Changes to an antibody Fv modelled against an RWD domain-containing protein

Target, whose residues carry no prefix: MPWSVSQRKRLDVVEKGILESYFGDKITWNDPQGKTTVELKISTNSDNHYTLRIYLPSDYPNSCPELTVASPKELKRKDGTPMNGFASDADHTYGTKDGLIKICHFHQGKWTNEYTLYQVFMKGLLWLEAYESHRQTGKPISTYLREI

Starting Fv, with heavy (H:) and light (L:) chains each numbered sequentially: VH: QVQLVQSGAEVKKPGSSVKVSCKASGGIFRLDKFGWVRQAPGQGLEWVGSVFPLVQKPNYARKFQGRVTITADKSSNIAYMELTSLRFEDTAVYYCARANPVDIDSDEKNSPGAFAVWGQGTTVTVSS VL: QSALTQPPSASGSPGQSVTISCTGTYNDVEDYNYISWYQQHAGKVPKLMIFEVSIRHSGVPDRFSGSKSGNTASLTVSGLQAEDEADYYCSSYNMFKIIFVFGGGTKLTVL

The two are predicted to dock like this:
């Protein structure tokens, strides 16, 4: 579905402006036809590199977008088991999209059109830091997110 | 837990500059937003500006644009506010404060619009 | 541009309820969903009480409540206690412009 006039203004003026201001050339927009994804290439404190991908719903900003870890395509728990296998509240994941882990970045009932893609990416970055803490300690990812 | 510890009090002459530091511990420094809020004697709270250390992108209140520089050093976990061309009316307590960029869980009491953690304040006195 | 107007003072007797208002302008304030309230006792640092209009920060008693109607946010303190005597500030955050604004503050006196 093509974006409406108000959706285009929101995306082209507001969202793009904020994301470019904060992330510069680390942001890539993929959309000629209204199935828009937005990617952020970023590193954690441990200097590990990831790509986060946001999938925009057709009624954005009214519905919460989906957030995935697009690279690496597989993330493993400390015990070596793949995280892509199951959704887990302890891991703050909602299963997969296109085989990629979906991060629980925002409780669906709390989303409003006042939230921005910047906040979605920032929740993803916080999740990645918690994931790396889990890799070191073996404690669930949820342990680290409440303190952040 | 996150804690913010600020540098000590400063006495400055008009026309000079001051640089206040804010050392953060706990949390993940590069992913937090740090704000600077001042309070002149007997007056209310006034937002000066903020910085997001991950991208080193400050935002300033219009009143301070051109006189303030807010920075963050990820290697030391210290945020800085430098105010130049000091005037008598810049005499105030300067607070650093932490706002999360996003709320992962609303029950964890984090919001991008709220300063949940405050430093102890740094008194800056501008006198001749 | 944006301004938040609070009454300069409010008072009540112990056990009563007091409501402090915070009214925005139509400039640069698009929505009050990122409204917070801070308490500051004399000589102390500010303390976050309420965020996102009505959510109590951890450890804040349930006698503190927040609400919004139109362009006015309200902080209500019920069951007023002597320790509630302090200055109270509202604030707003515009997520699109990355701007914070504080109200002028309200001195709450417990009679």
């Amino acid at each position: 579905m093509p974006w409406s006039v108000s959706q285009r203004k929101r995306l082209d003026v507001v969202e793009k402006g904020i994301l470019e201001s904060y992330f510069g050339d680390k942001i890539t927009w993929n959309d000629p036809q209204g199935k828009t994804t937005v990617e952020l290439k970023i590193s954690t404190n441990s200097d590990n590199h990831y790509t986060l991908r946001i999938y925009l719903p057709s009624d954005y900003p009214n519905s919460c977008p989906e957030l995935t870890v697009a690279s690496p395509k597989e993330l493993k728990r400390k015990d070596g088991t793949p995280m892509n296998g199951f959704a887990s509240d302890a891991d703050h994941t909602y299963g997969t999209k296109d085989g990629l882990i979906k991060i629980c970045h925002f409780h669906q009932g709390k989303w409003t059109n006042e939230y921005t893609l910047y906040q979605v990416f920032m929740k993803g970055l916080l999740w990645l830091e918690a994931y790396e803490s889990h890799r070191q300690t073996g404690k669930p990812i949820s342990t680290y997110l409440r303190e952040i | 837990q996150v804690q913010l510890v600020q540098s000590g009090a400063e006495v400055k002459k008009p026309g000079s500059s001051v640089k206040v530091s804010c050392k953060a511990s706990g949390g993940i420094f590069r992913l937090d937003k740090f704000g600077w809020v001042r309070q002149a004697p007997g007056q209310g709270l006034e937002w000066v500006g903020s910085v997001f250390p991950l991208v080193q992108k400050p935002n300033y209140a219009r009143k301070f644009q051109g006189r303030v520089t807010i920075t963050a050093d990820k290697s030391s976990n210290i945020a800085y506010m430098e105010l130049t061309s000091l005037r008598f009316e810049d005499t105030a307590v300067y607070y650093c404060a932490r706002a999360n960029p996003v709320d992962i869980d609303s029950d964890e009491k984090n919001s991008p619009g709220a300063f949940a953690v405050w430093g102890q304040g740094t008194t800056v006195t501008v006198s001749s | 541009q944006s301004a938040l107007t609070q009454p300069p003072s409010a008072s009540g007797s112990p056990g009563q309820s007091v409501t402090i208002s915070c009214t925005g302008t139509y400039n640069d304030v698009e929505d009050y969903n990122y409204i917070s309230w801070y308490q500051q006792h004399a000589g102390k640092v500010p303390k976050l009480m309420i965020f996102e209009v009505s959510i109590r920060h951890s450890g804040v008693p349930d006698r503190f409540s927040g609400s919004k109607s139109g362009n006015t946010a309200s902080l209500t303190v019920s069951g007023l206690q002597a320790e509630d005597e302090a200055d109270y500030y509202c604030s707003s955050y515009n997520m699109f412009k990355i701007i914070f604004v504080f109200g002028g503050g309200t001195k709450l006196t417990v009679l």

All structures and outcomes here are computed rather than measured, with each effect judged by comparing predicted interfaces.

Variant 1. The change was L to K at position H:31, in CDR-H1. The starting design, which served as the first template, could not be placed reliably on the target, so the leucine had no known partners. The variant was predicted to underperform the template and was dropped. Its placement was just as uncertain, which left no contacts to explain the difference.

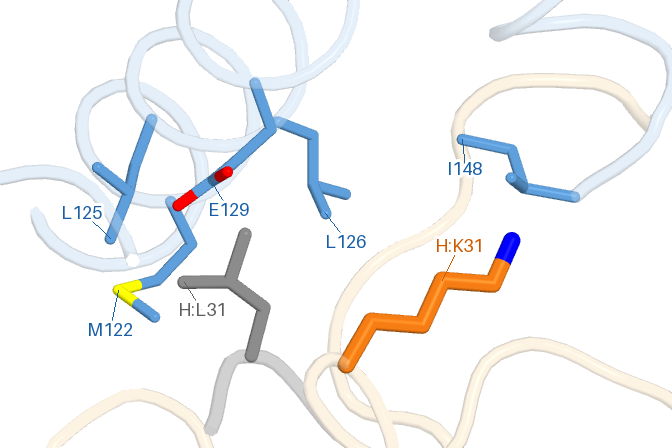
L to K at position H:31 near target M122, L125, L126, E129 and I148, with the old side chain in gray, the new one in orange and the target's residues in blue. Dashes in these pictures mark polar contacts in a single prediction; the discussion ignores those that don't recur across predictions.

Variant 2. The change was F to L at position L:96, in CDR-L3, where the phenylalanine likewise had no dependable contacts. By the model's reckoning, this variant was a far stronger binder, and it became the template. The Fv now took up a defined position, with L:L96 lying against V14, G17 and I18 on a target helix and its backbone hydrogen-bonded to S21. A glycine leaves a shallow hollow on the face of a helix, and a branched leucine may have fitted between the neighbouring aliphatic groups better than a rigid ring.

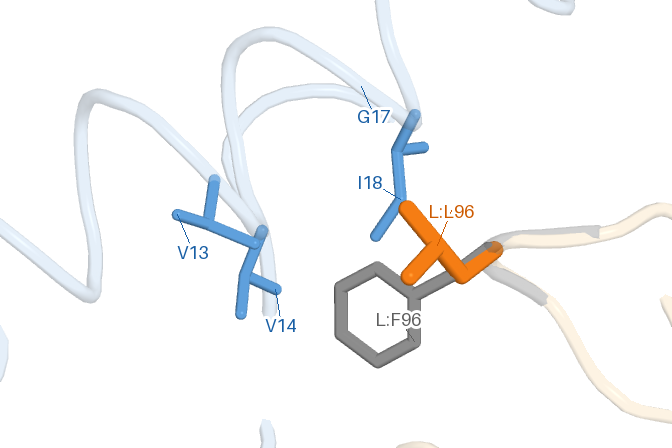
F to L at position L:96 beside target V13, V14, G17 and I18, with the old binder laid onto the new pose.

Variant 3. The change was L to F at position H:31, where the leucine now rested on the hydrophobic helical patch of M122, L125 and L126. Predicted affinity stood below that of the template, and the leucine was kept. The phenylalanine retained those partners and reached E129, while H:K57 gained a hydrogen bond to the S21 backbone. However, H:L54 left F23, H:V55 left K26, and H:D107 lost its backbone hydrogen bond to Y115. The larger ring probably found room at the expense of neighbouring CDR-H2 packing.

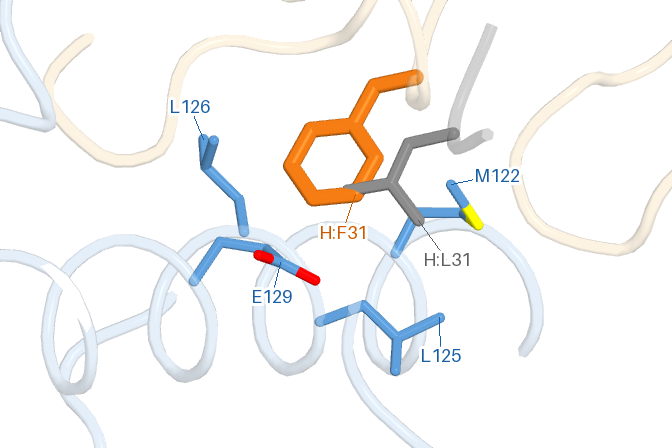
L to F at position H:31 with target M122, L125, L126 and E129.

Variant 4. The change was D to A at position H:105, in CDR-H3, replacing a residue that hydrogen-bonded to H92. Modelled affinity held about steady, and the template was retained. The alanine only grazed H92 and L145. H:D103 gained a backbone hydrogen bond to K123, while that between H:D107 and Y115 disappeared. The aspartate's bond seemed dispensable, or was offset by the adjustment of the loop.

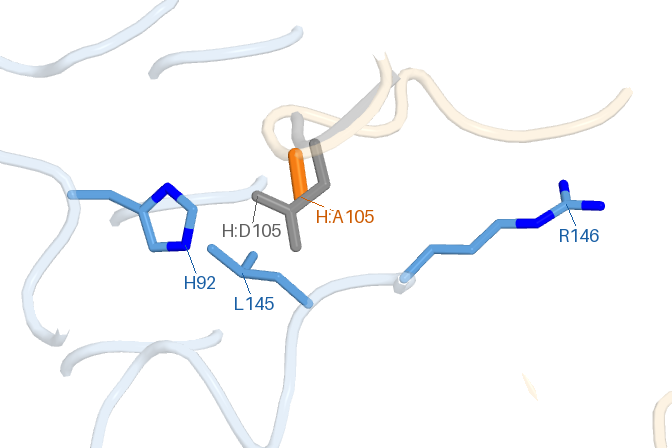
D to A at position H:105 with target H92, L145 and R146.

Variant 5. The change was K to A at position H:57, in CDR-H2, where the lysine had brushed E20 and S21. Introducing it brought no real shift in predicted binding, and it was not carried forward. The alanine had no lasting contact, and H:V55 came away from F23. A flexible lysine at the rim of an interface often contributes little, even near a glutamate, which would account for its easy removal.

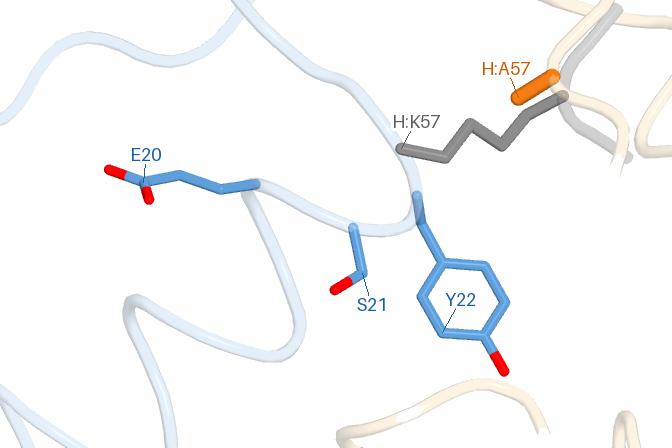
K to A at position H:57 with target E20, S21 and Y22.

Variant 6. The change was N to T at position H:110, in CDR-H3, where the asparagine had a backbone hydrogen bond with Q119. The variant roughly matched the template in the predictions and was set aside. The threonine lacked that bond and made only glancing contact with Q119 and K123. H:I104 picked up H92, and H:D107 again lost its bond to Y115. The interface apparently did not depend on the link to Q119.

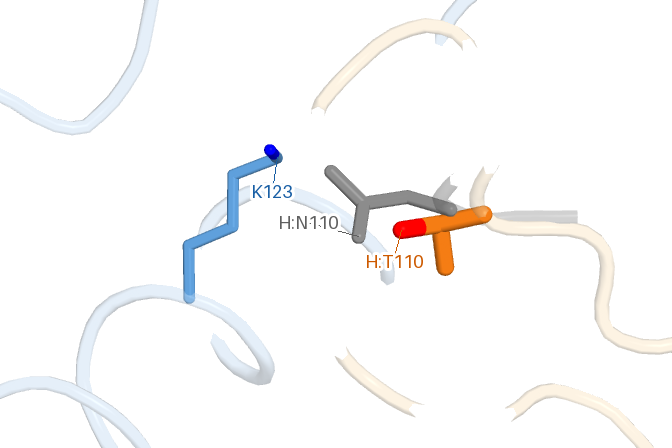
N to T at position H:110 with target K123.

Variant 7. The change was L to Y at position L:96, whose leucine covered V14, G17 and I18 and bonded to S21 through its backbone. The model rated this variant a weaker binder than the template, so the leucine stayed. The tyrosine covered the same residues plus V13, but the S21 bond was gone, and H:D107 lost both its packing on K110 and its bond to Y115. Phenylalanine and tyrosine had now both trailed leucine, suggesting that an aromatic ring here kept the loop from seating properly on the helix.

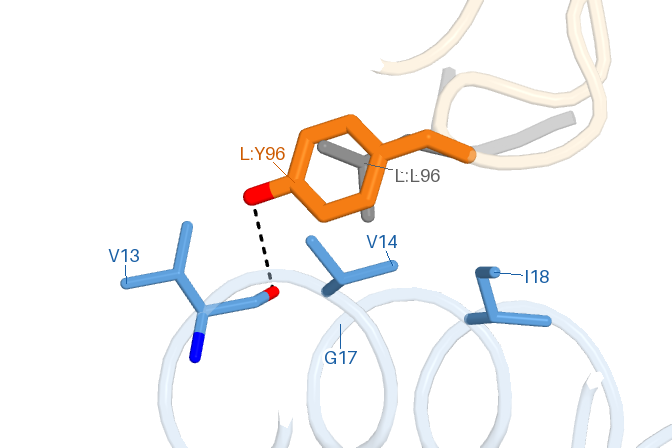
L to Y at position L:96 with target V13, V14, G17 and I18.

Variant 8. The change was N to I at position H:110, again replacing the residue whose backbone bonded with Q119. Expected affinity stood about level with that of the template, which remained in place. The isoleucine kept the bond and packed against Q119, M122 and K123. Meanwhile H:V102 lost K123, H:I104 lost W127, and H:D107 lost its bond to Y115. Packing seemed to have been redistributed within CDR-H3 without net benefit. Asparagine, threonine and isoleucine all served about equally here.

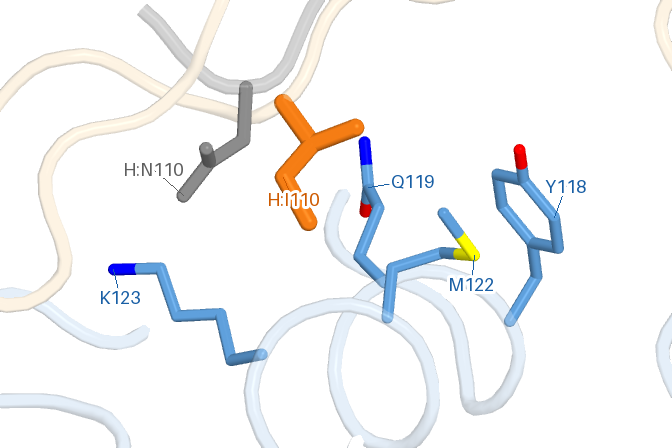
N to I at position H:110 with target Y118, Q119, M122 and K123.

Variant 9. The change was R to N at position H:30, in CDR-H1. The arginine had hydrogen-bonded to the S43 backbone, packed on T44 and N45, and formed a salt bridge with E129. With this change predicted affinity rose, and the variant became the template. The asparagine itself touched only N45, but the framework residue H:K74 gained a hydrogen bond to the N45 backbone and a salt bridge with D47. The shorter side chain may have let the framework approach this edge of the target. The arginine's many contacts had not made it the better choice.

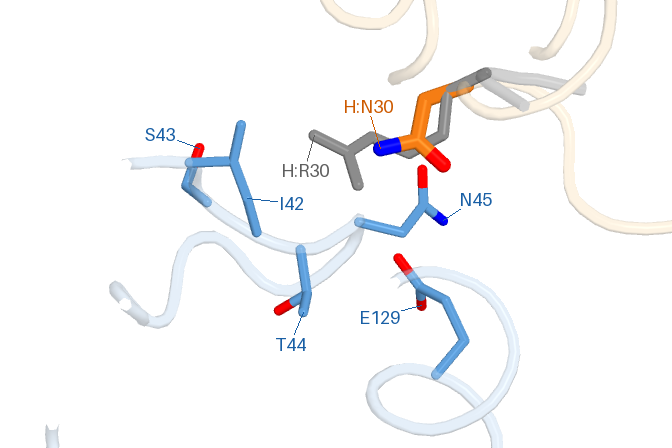
R to N at position H:30 with target I42, S43, T44, N45 and E129.

Variant 10. The change was V to L at position H:55, in CDR-H2, where the valine lay against F23 and K26. The result was a decline in modelled binding, and the valine was retained. The leucine added Y22 to those partners, H:L31 reached E129, and L:E30 reached V14. But H:L31 came off M122 and H:F52 came off F23. The longer side chain probably nudged its neighbours out of hydrophobic contacts worth more than the ones gained.

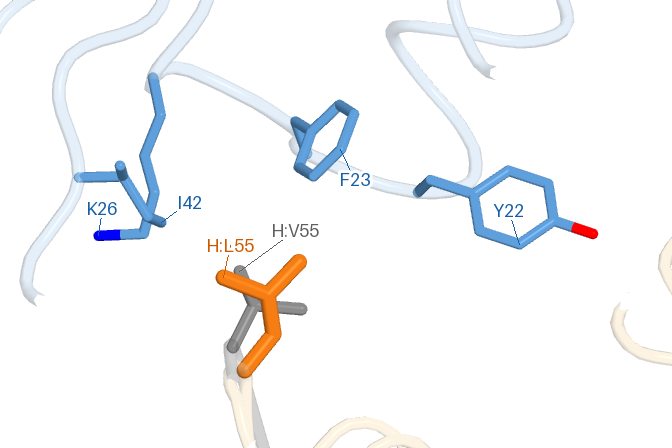
V to L at position H:55 with target Y22, F23, K26 and I42.

Variant 11. The change was E to D at position L:30, in CDR-L1, where the glutamate had only skimmed K9. The variant was predicted to perform about as well as the template and was not adopted. The shorter aspartate made no consistent contact with the target. It kept the negative charge and gave up only a marginal interaction, so there was probably little to lose.

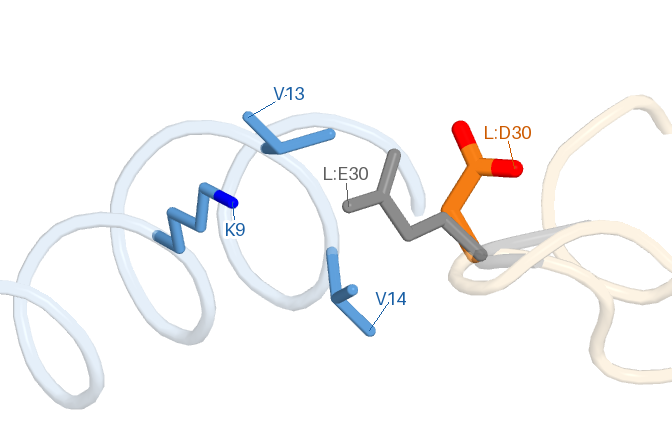
E to D at position L:30 with target K9, V13 and V14.

Variant 12. The change was L to K at position H:31, this time in a template where the leucine sat on M122 and L125. By the model's reckoning, the variant was a far weaker binder, and it was discarded. The Fv no longer had a reliable placement. Burying a charged amine against a hydrophobic patch is costly, which is the likely explanation, although no contacts were available to confirm it. With lysine and phenylalanine both behind leucine, this site appeared selective for size as well as hydrophobicity.

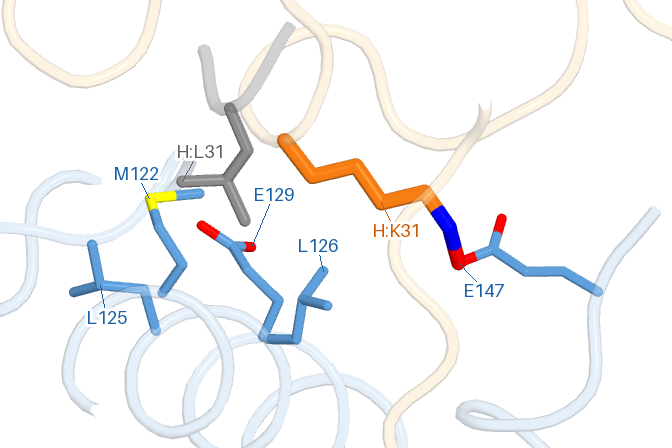
L to K at position H:31 with target M122, L125, L126, E129 and E147.

Variant 13. The change was F to I at position H:52, in CDR-H2, where the ring touched Y22, F23 and M122. Computed affinity fell below that of the template, and the phenylalanine stayed. The isoleucine held on to Y22 alone. H:N30 gained a hydrogen bond to the S43 backbone, H:V55 reached Y22 and H:D105 reached R146, while H:K74 lost its bond to N45. The ring had bridged two target helices, and the smaller side chain seemed unable to span that gap.

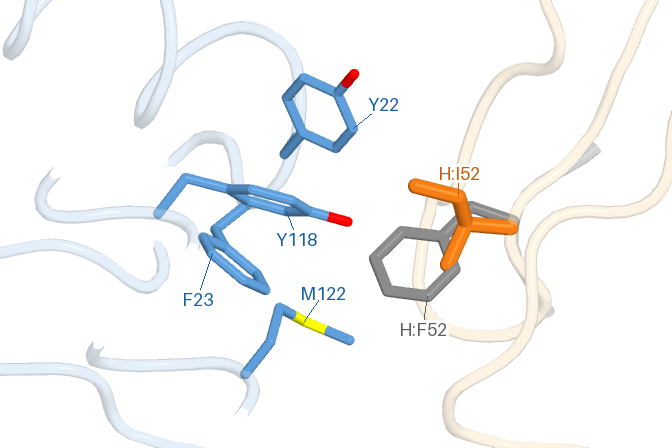
F to I at position H:52 with target Y22, F23, Y118 and M122.

Variant 14. The change was I to R at position H:28, in CDR-H1, where the isoleucine rested against E129. Predicted affinity rose above that of the template, and the change was kept. The arginine still packed on E129 and added a hydrogen bond to the Y144 backbone. H:N30 also gained a hydrogen bond to E129, and H:K33 packed on Y118. A long, positively charged hydrogen-bond donor plausibly suited this acidic spot better than isoleucine, although it formed no salt bridge.

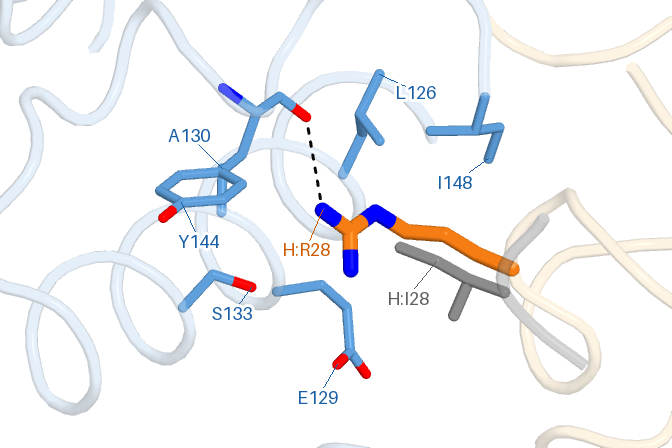
I to R at position H:28 with target L126, E129, A130, S133, Y144 and I148.

Variant 14 was the best design overall, combining F to L at position L:96, R to N at position H:30 and I to R at position H:28. It had a confidently modelled interface and was predicted to bind far better than the starting Fv.

Final sequence: VH: QVQLVQSGAEVKKPGSSVKVSCKASGGRFNLDKFGWVRQAPGQGLEWVGSVFPLVQKPNYARKFQGRVTITADKSSNIAYMELTSLRFEDTAVYYCARANPVDIDSDEKNSPGAFAVWGQGTTVTVSS VL: QSALTQPPSASGSPGQSVTISCTGTYNDVEDYNYISWYQQHAGKVPKLMIFEVSIRHSGVPDRFSGSKSGNTASLTVSGLQAEDEADYYCSSYNMLKIIFVFGGGTKLTVL

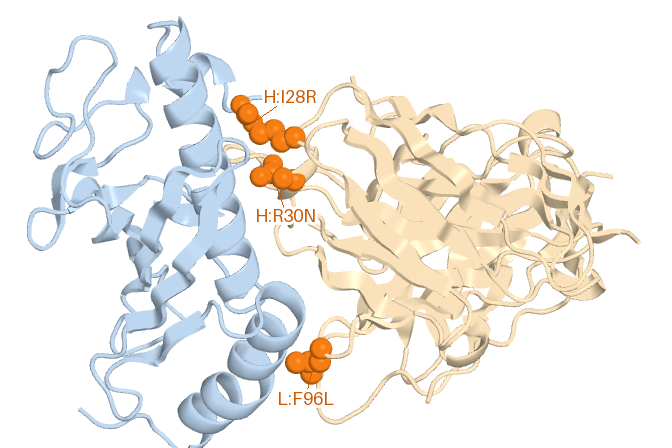
The whole final complex, with the target in pale blue, the binder in pale orange and the side chains that differ from the start as orange spheres.

Against this target, the predictions favored closely fitted hydrophobic side chains: leucine at L:96 over V14, G17 and I18, leucine at H:31 on M122, L125 and L126, phenylalanine at H:52 across Y22, F23 and M122, and valine at H:55 by K26. Around E129 they favored polar residues, with arginine at H:28 reaching the Y144 backbone and a compact asparagine at H:30, which came with a salt bridge from H:K74 to D47.

The final model also placed H:V102 and H:I104 on the surface around K123, L126 and W127, and H:K33 and L:M95 on Y22 and Y118. It paired H:D107 with K110 and H:K109 with E114. These positions were never changed, so their preferences remained untested. H:57, H:105, H:110 and L:30 tolerated the replacements tried, without predicted gain.

The predictions argued against aromatic rings at L:96 and H:31, lysine at H:31, a longer side chain at H:55 and loss of the ring at H:52. Extra contacts at a changed residue were a poor guide when they came with lost packing elsewhere.